Designing a nanobody against a bacterial HPt domain-containing protein

The target is an HPt domain-containing protein from bacteria, and this sequence may represent just one domain of it: MDLTGNNAGGHNVSKVESNVDFDELLERVGGDAEFLQELFDIFLEDSVNLLSEIKENIASGDNEALQRTAHKLKGSISNFVPTGPVFDAAKSLEFMGRENELDAADTGYQQLTEHLTDLHSTIKQYGDNLA

The site of interest is mostly helical. It takes in target residues between L25 and I42, including loop residues G30 and D32, along with N79 and F80 farther down the chain.

The binder is a nanobody of 125 residues, numbered sequentially along its chain, with binding loops CDR1, CDR2 and CDR3. It starts as: QVQLVESGGGSVQAGGSLRLSCAASGTTLSTWTIGWFRQAPGKEREGVAALYASFNYGYYADSVKGRFTVSLDNAKNTVYLQMNSLKPEDTALYYCAATDKVPRSKDVFKVMAYWGQGTQVTVSA

Backbone model:
Amino acid sequence: MDLTGNNAGGHNVSKVESNVDFDELLERVGGDAEFLQELFDIFLEDSVNLLSEIKENIASGDNEALQRTAHKLKGSISNFVPTGPVFDAAKSLEFMGRENELDAADTGYQQLTEHLTDLHSTIKQYGDNLA
Amino acid sequence: QVQLVESGGGSVQAGGSLRLSCAASGTTLSTWTIGWFRQAPGKEREGVAALYASFNYGYYADSVKGRFTVSLDNAKNTVYLQMNSLKPEDTALYYCAATDKVPRSKDVFKVMAYWGQGTQVTVSA
Repeated sequence: MDLTGNNAGGHNVSKVESNVDFDELLERVGGDAEFLQELFDIFLEDSVNLLSEIKENIASGDNEALQRTAHKLKGSISNFVPTGPVFDAAKSLEFMGRENELDAADTGYQQLTEHLTDLHSTIKQYGDNLA
Repeated sequence: QVQLVESGGGSVQAGGSLRLSCAASGTTLSTWTIGWFRQAPGKEREGVAALYASFNYGYYADSVKGRFTVSLDNAKNTVYLQMNSLKPEDTALYYCAATDKVPRSKDVFKVMAYWGQGTQVTVSA
């Protein structure tokens, strides 16, 4: 990269090459890549909705709802990526909700959004390469 | 030695709700595919809902979509079928079934390996 930060062709997607074990996931679906893609599409949509719900929980100060929604997202993430920064970010928000410690929740939401966006990009890139 | 035991059946008036349970032993369902089936008198058994446990993904027959929800409690190794807005045509003997395979959704009701004994659900008008 030159000192001007010039990137021909636009911005690069954040490059968390994920801890997603695509070969293991493909084995879990019996080698059916189209079905695995269907499951990924469901996860992508569900995680966006849960992330939006977390933002609303924080904005309303509803610590119990934050705990529940972050728990759901953590579980959904763990079906595909059982450890790593996106899982840890969801777990952190769950903890903040459980303990009613919302002072850091906006920062936690931003971190979760960053890591979830990276995971989404990794999953979408995998799907594009199957075509 | 996989065993599935259903419970939670009963009688309810139309519009009511019931939750069926399917407790498993001899295996851990967390990576399995679990189906709920029903058989009304004089009719063929039909699949109504399936859970792909590894992915927490539920697949539903059109006749129950939006009314039935399938879920798993890993700690209890138990699958639930939440049935809301029940109708008289939901009256049937309900079976839990399971397989360690992950079939495509269109085939999920055709490949079950282990079956429970059933629990009766009766919905009165």

All structures and effects here are computed rather than measured, and each outcome reflects how a predicted interface is rated. The starting nanobody cannot be placed reliably on the target. Each round makes one or more substitutions in the best design so far.

1. Are Y52F, F55R and V102Y bad news for binding? Yes, predicted binding is weaker. In the binder's CDR2, position 52 loses a hydroxyl and position 55 trades an aromatic ring for a positive charge, while position 102 in CDR3 gains a ring. Neither design has a dependable placement, so contacts cannot explain the decline. The starting design stays.

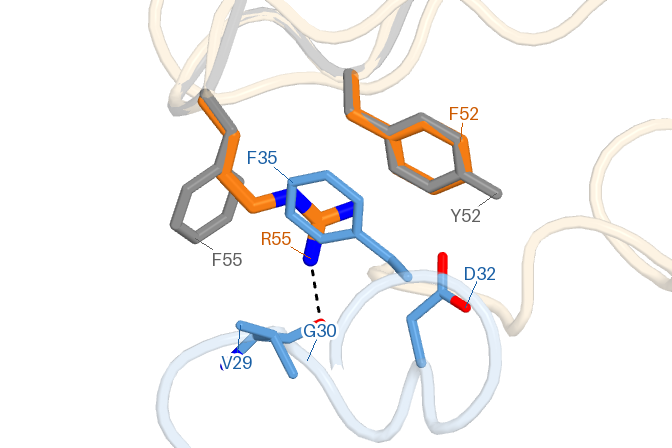
F55R and Y52F near target V29, G30, D32 and F35, with the old binder laid onto the new pose, old side chains gray, new ones orange and target residues blue. In every panel, a dashed line is a polar contact in that particular model; the description keeps to bonds found in a majority of the models.

2. Do S54I, F55Y and N56K qualify as an improvement? They do not; predicted binding goes down. These neighboring CDR2 substitutions add a branched hydrocarbon, a ring hydroxyl and a positive charge. The binder's position remains uncertain, leaving no way to trace the loss to a particular contact, and the set is dropped.

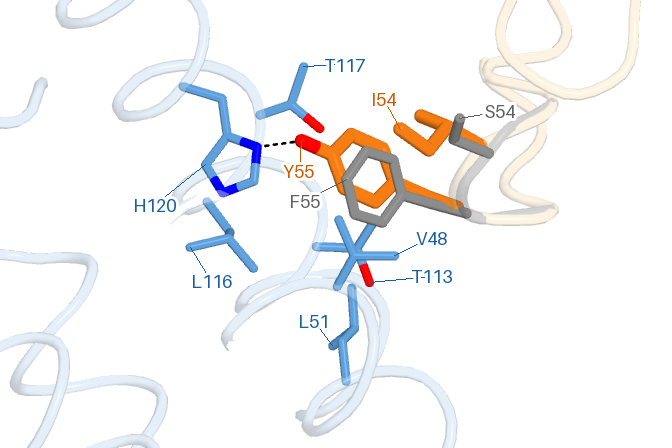
F55Y and S54I near target V48, L51, T113, L116, T117 and H120, with the old binder laid onto the new pose.

3. What does V102W mean for target engagement? The prediction is stronger engagement. The binder now takes up a definite position, with its W102 resting against target L25, R28, V29, L39 and N79, and the backbones of W102 and target R28 sharing a hydrogen bond. Tryptophan's broad double ring plausibly covers this largely nonpolar patch in a way that the small valine cannot. This becomes the best design so far.

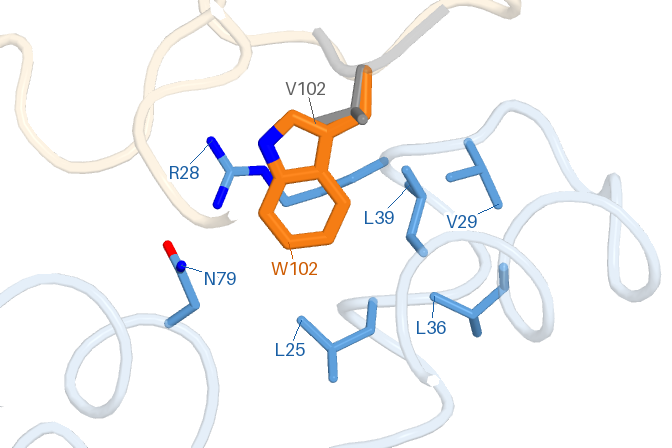
V102W among target L25, R28, V29, L36, L39 and N79, with the old binder laid onto the new pose.

4. Are S30A and F55A likely to hurt the interaction? Yes, the modelled interaction suffers badly, and the binder no longer has a clear placement. Beforehand, its S30 in CDR1 makes no consistent contact, whereas its F55 lies against target L39, F43 and F80. Removing that ring from a hydrophobic cluster is the likelier cause, although the substitutions are not tested separately. Neither is kept.

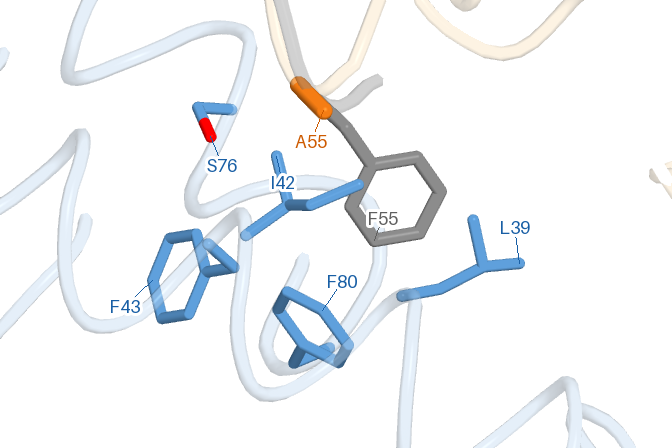
F55A overlaid on the earlier pose, beside target L39, I42, F43, S76 and F80.

5. Is binding increased, decreased or unchanged by D100T and P103H? Increased, according to the prediction. Binder position 100 keeps its backbone hydrogen bond to target R28. At binder position 103, proline only grazes target F35, but histidine lies against target V29 and G30 and hydrogen-bonds to the G30 backbone, something a proline side chain cannot do. Binder W102 also reaches target F80. The contacts point toward histidine, though this round cannot divide the credit. Both substitutions carry forward.

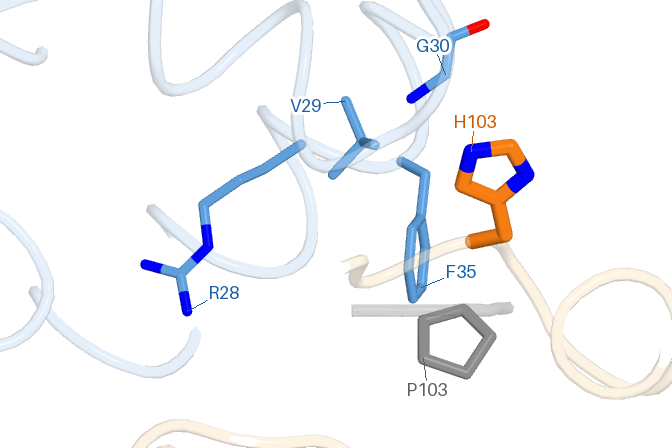
P103H beside target R28, V29, G30 and F35.

6. Are T100D and H103S bad news for binding? Yes, predicted binding is far weaker. Neither new residue holds a lasting contact, so their links to target R28, V29 and G30 disappear. The binder shifts: its F55 moves onto target R28 and V29, its S54 loses a hydrogen bond to target N79, and its W102 leaves target L25. This suggests that a local change in CDR3 can disturb how CDR2 sits too. The pair is discarded.

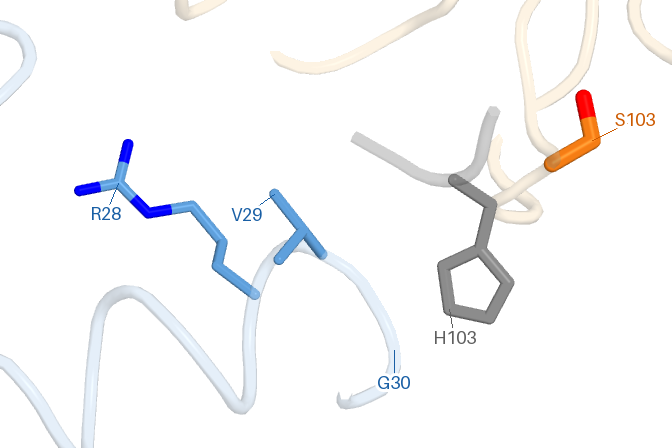
H103S beside target R28, V29 and G30.

7. If only gains in binding count, does W102V qualify? It does not; computed binding falls sharply. Binder W102 spans target L25, R28, V29, L39 and F80, and with valine restored, the complex cannot be modelled with confidence. Because this is a lone substitution, it supports the idea that the large ring anchors the interface even with binder T100 and H103 present. Tryptophan stays.

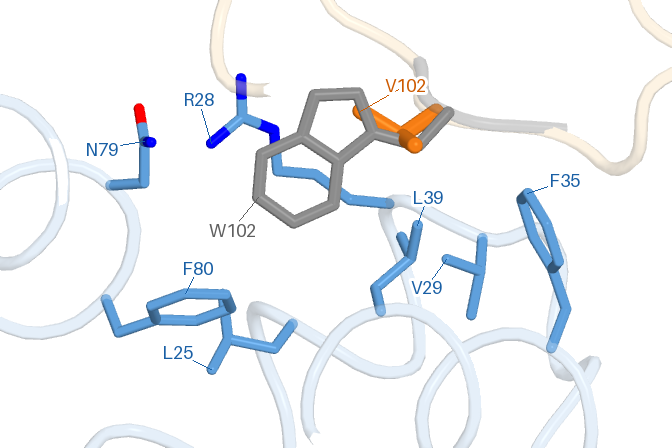
W102V overlaid on the earlier pose, among target L25, R28, V29, F35, L39, N79 and F80.

8. What does H103S alone do to target engagement? Engagement is predicted to be much weaker. Binder H103 covers target V29 and G30 and bonds to the G30 backbone, while the serine variant finds no reliable position. Serine can form hydrogen bonds too, but it probably lacks the reach and flat surface that histidine offers here. Histidine is retained.

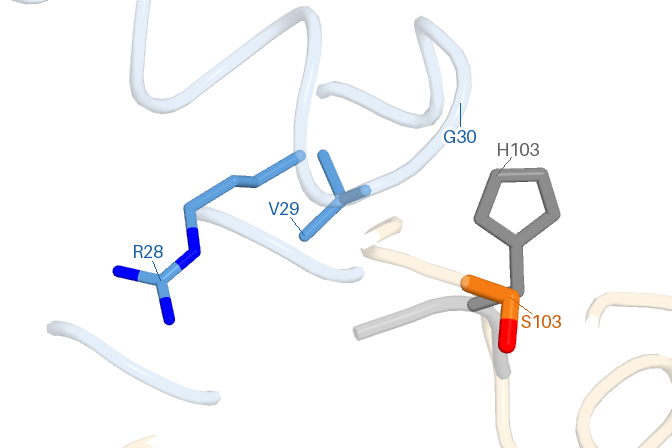
H103S overlaid on the earlier pose, beside target R28, V29 and G30.

9. Is G58P likely to hurt the interaction? No, it is predicted to help. Binder position 58 has no regular contact with the target as either residue. Its neighbor Y57, however, now meets target F35 and I42, and the side-chain hydrogen bond of binder H103 moves from the backbone of target G30 to that of R28. Proline restricts a backbone that glycine leaves flexible, so it may hold CDR2 in a useful shape. P58 joins the best design so far.

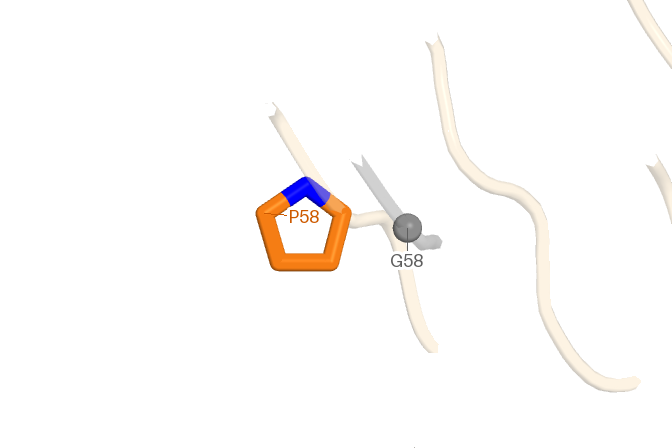
G58P, with no target residue close enough to be drawn.

10. Do P58G, W102T and H103S raise binding, lower it or leave it unchanged? They lower predicted binding greatly. Binder T102 touches target V29 and F35 in place of tryptophan's broad footprint, and binder S103 merely brushes target F35. Binder position 58 still makes no steady contact. The nanobody shifts, separating its F55 from target I42 and its Y57 from target F35. Smaller CDR3 side chains and a looser CDR2 could all contribute, and none of these substitutions is kept.

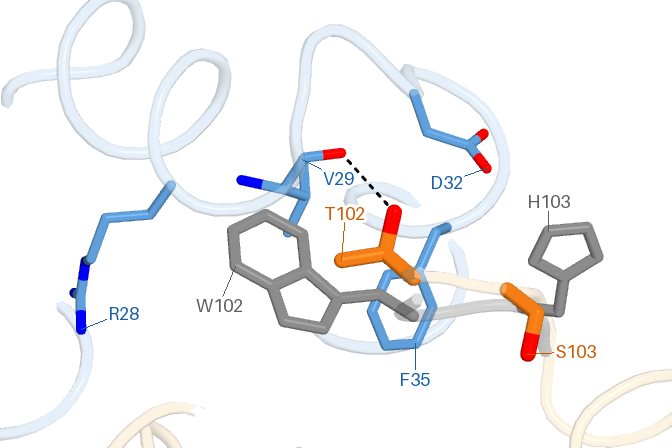
W102T and H103S near target R28, V29, D32 and F35, with the old binder laid onto the new pose.

11. Are Y57M and K110G bad news for binding? Yes, expected binding drops steeply, and the binder's placement becomes uncertain. Before the change, its Y57 leans on target F35 and I42, while its K110 has no persistent partner on the target. It is tempting to blame the residue that makes contact, but glycine at 110 could also loosen CDR3. This round cannot distinguish the two effects, and the pair is dropped.

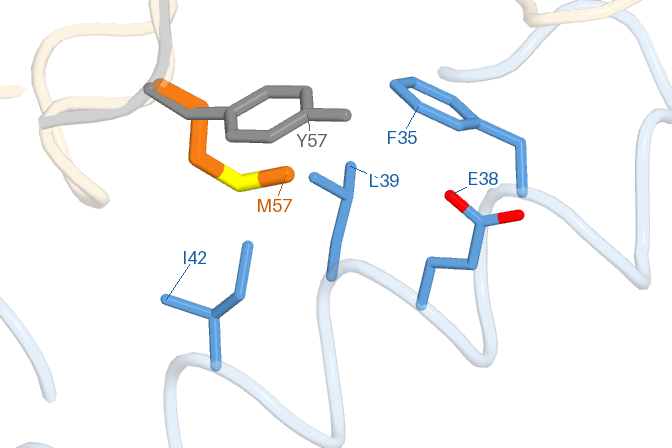
Y57M overlaid on the earlier pose, beside target F35, E38, L39 and I42.

12. Does R104L qualify as a gain in binding? It does not; predicted binding goes down a long way. Binder R104 forms salt bridges with target D32 and E38 and lies along target F35. Leucine brings an uncharged, branched side chain to this acidic edge, and no trustworthy arrangement of the complex emerges. The comparison alone does not show whether charge, shape or loop conformation is responsible. Arginine stays.

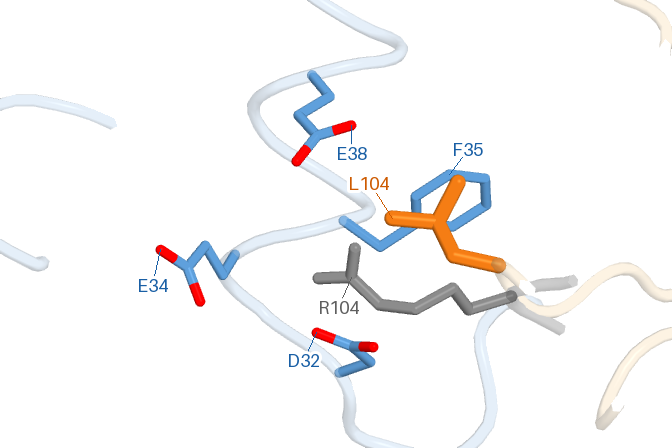
R104L overlaid on the earlier pose, beside target D32, E34, F35 and E38.

13. What follows for target engagement from S54N, Y57M and K106E? Stronger engagement is predicted. Binder N54 keeps the hydrogen bond that serine makes to target N79 and adds a backbone hydrogen bond and close packing there, consistent with its longer amide side chain. Binder M57 fits against target F35 and L39, where tyrosine meets F35 and I42. Binder F55 gains target N79 and loses I42, while binder position 106 has no stable contact before or after. All three substitutions carry forward, with no individual credit. Since methionine is acceptable here, the loss in round 11 may owe more to K110G or to the different surrounding residues.

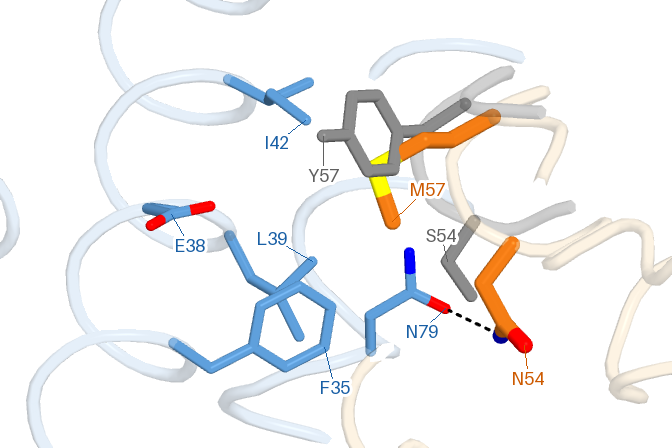
Y57M and S54N beside target F35, E38, L39, I42 and N79.

14. Are Y52K and W102Y likely to hurt the interaction? Yes, the predicted harm is large, and the binder can no longer be placed with assurance. Lysine replaces the ring that binder Y52 sets against target F35. At binder position 102, tyrosine offers a smaller ring with a polar tip where tryptophan covers target L25, R28, V29, L39 and N79. Either substitution could spoil the nonpolar packing, and neither is kept.

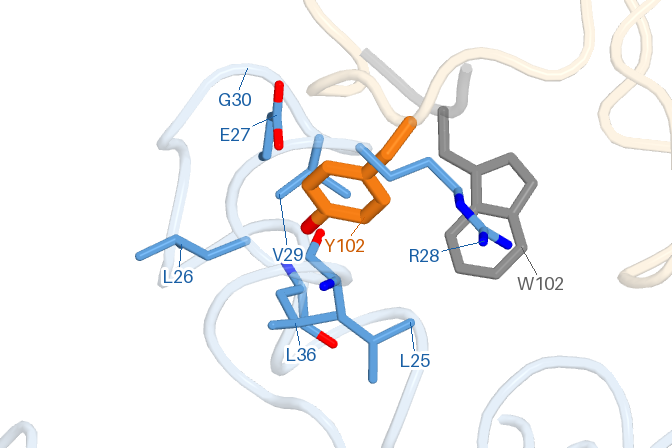
W102Y overlaid on the earlier pose, near target L25 through G30 and L36.

15. Is binding increased, decreased or unchanged by F55L? Greatly decreased, by prediction. Binder L55 still touches target L39 and N79 but loses phenylalanine's contact with target F80. Elsewhere, binder N54 loses a hydrogen bond to target N79, binder M57 leaves target F35, and binder H103 loses its bond to the target R28 backbone. Hydrophobic character alone seems insufficient, and the ring may be needed to reach F80 and seat the loops. Phenylalanine stays.

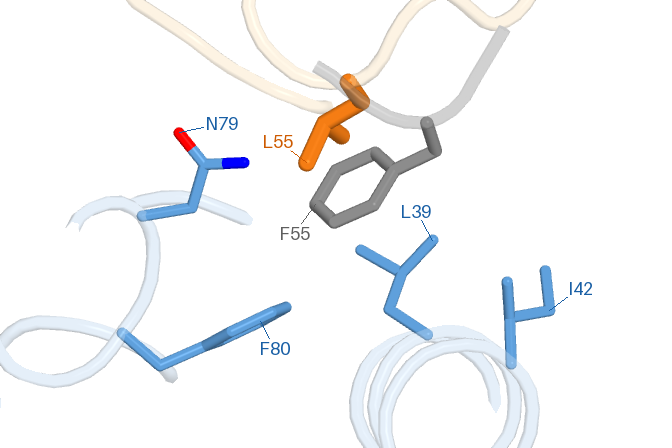
F55L beside target L39, I42, N79 and F80.

16. Is H103Y bad news for binding? It is neither good nor bad, as predicted binding is about the same. Binder Y103 gives up histidine's hydrogen bond to the target R28 backbone but rests against target R28, V29 and G30. Taken with the serine result, this suggests that a ring covering this stretch matters more than that particular bond. With no gain, the best design so far keeps histidine.

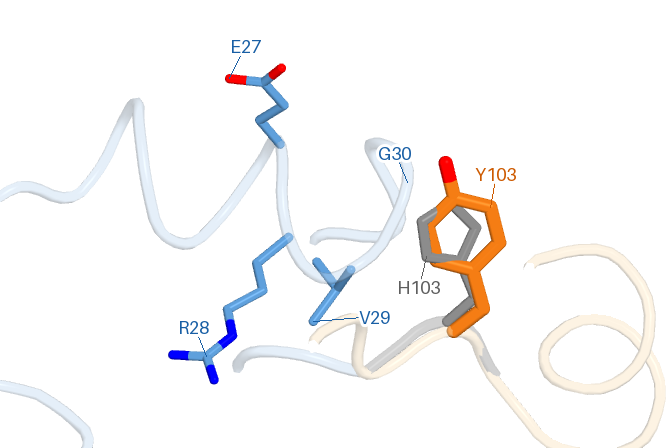
H103Y beside target E27, R28, V29 and G30.

17. Does R104P qualify as an improvement? It does not; predicted binding is essentially flat. The salt bridges to target D32 and E38 vanish, while binder P104 sits against target D32 and F35. Positive charge is therefore dispensable in this model, and its removal cannot by itself explain the leucine result. Proline may compensate through its compact shape or by stiffening the loop. Arginine remains in place.

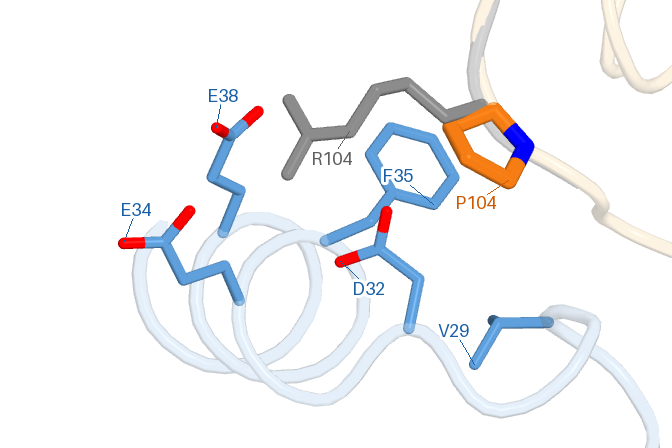
R104P beside target V29, D32, E34, F35 and E38.

18. What does H103P mean for target engagement? The prediction is far weaker engagement. Proline only skims target F35, giving up histidine's packing against target V29 and G30 and its hydrogen bond to the R28 backbone. Binder M57 also loses target F35, and a new salt bridge from binder R104 to target E34 does not make up the difference. This lone reversal supports histidine's part in the gain of round 5, and H103 stays.

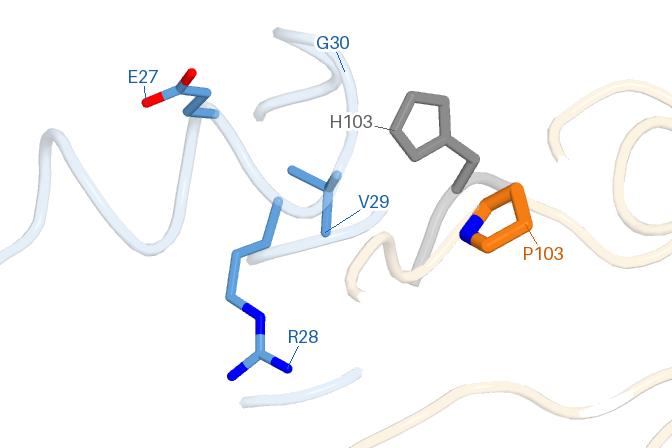
H103P beside target E27, R28, V29 and G30.

The best design overall comes from round 13 and carries S54N, Y57M, G58P, D100T, V102W, P103H and K106E. It has a confidently modelled interface and is predicted to bind far better than the starting nanobody. Its sequence is: QVQLVESGGGSVQAGGSLRLSCAASGTTLSTWTIGWFRQAPGKEREGVAALYANFNMPYYADSVKGRFTVSLDNAKNTVYLQMNSLKPEDTALYYCAATTKWHRSEDVFKVMAYWGQGTQVTVSA

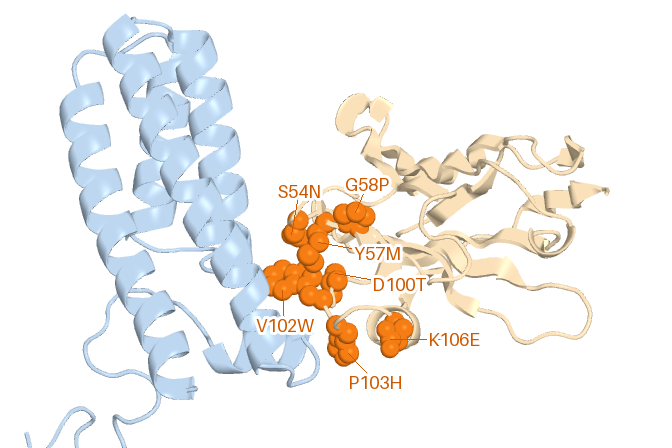
The whole final complex, with the target pale blue, the binder pale orange and side chains that differ from the start as orange spheres.

Against this target, the predictions favor aromatic side chains from both CDR3 and CDR2 on a largely nonpolar surface. In CDR3, they favor tryptophan at 102, spread over target L25, R28, V29, L39 and N79, followed by a flat ring at 103, either histidine or tyrosine, over target V29 and G30. Binder position 104 accepts arginine, which pairs with target D32 and E38, or proline, which fares about as well without a charge.

In CDR2, the predictions favor phenylalanine at 55, reaching target L39, N79 and F80, and proline at 58, which probably helps through loop shape. Binder Y52 and M57 add nonpolar contact with target F35, and binder N54 supplies hydrogen bonds to target N79, although none of these is tested alone. The individual value of binder T100 and E106 is likewise unknown.

The clearest substitutions to avoid are W102V, H103S, H103P, F55L and R104L, each of which sharply lowers predicted binding by itself. Keeping a position hydrophobic, or able to hydrogen-bond, is not enough: at binder positions 55, 102 and 103, the predictions favor a ring large enough to cover its part of the target.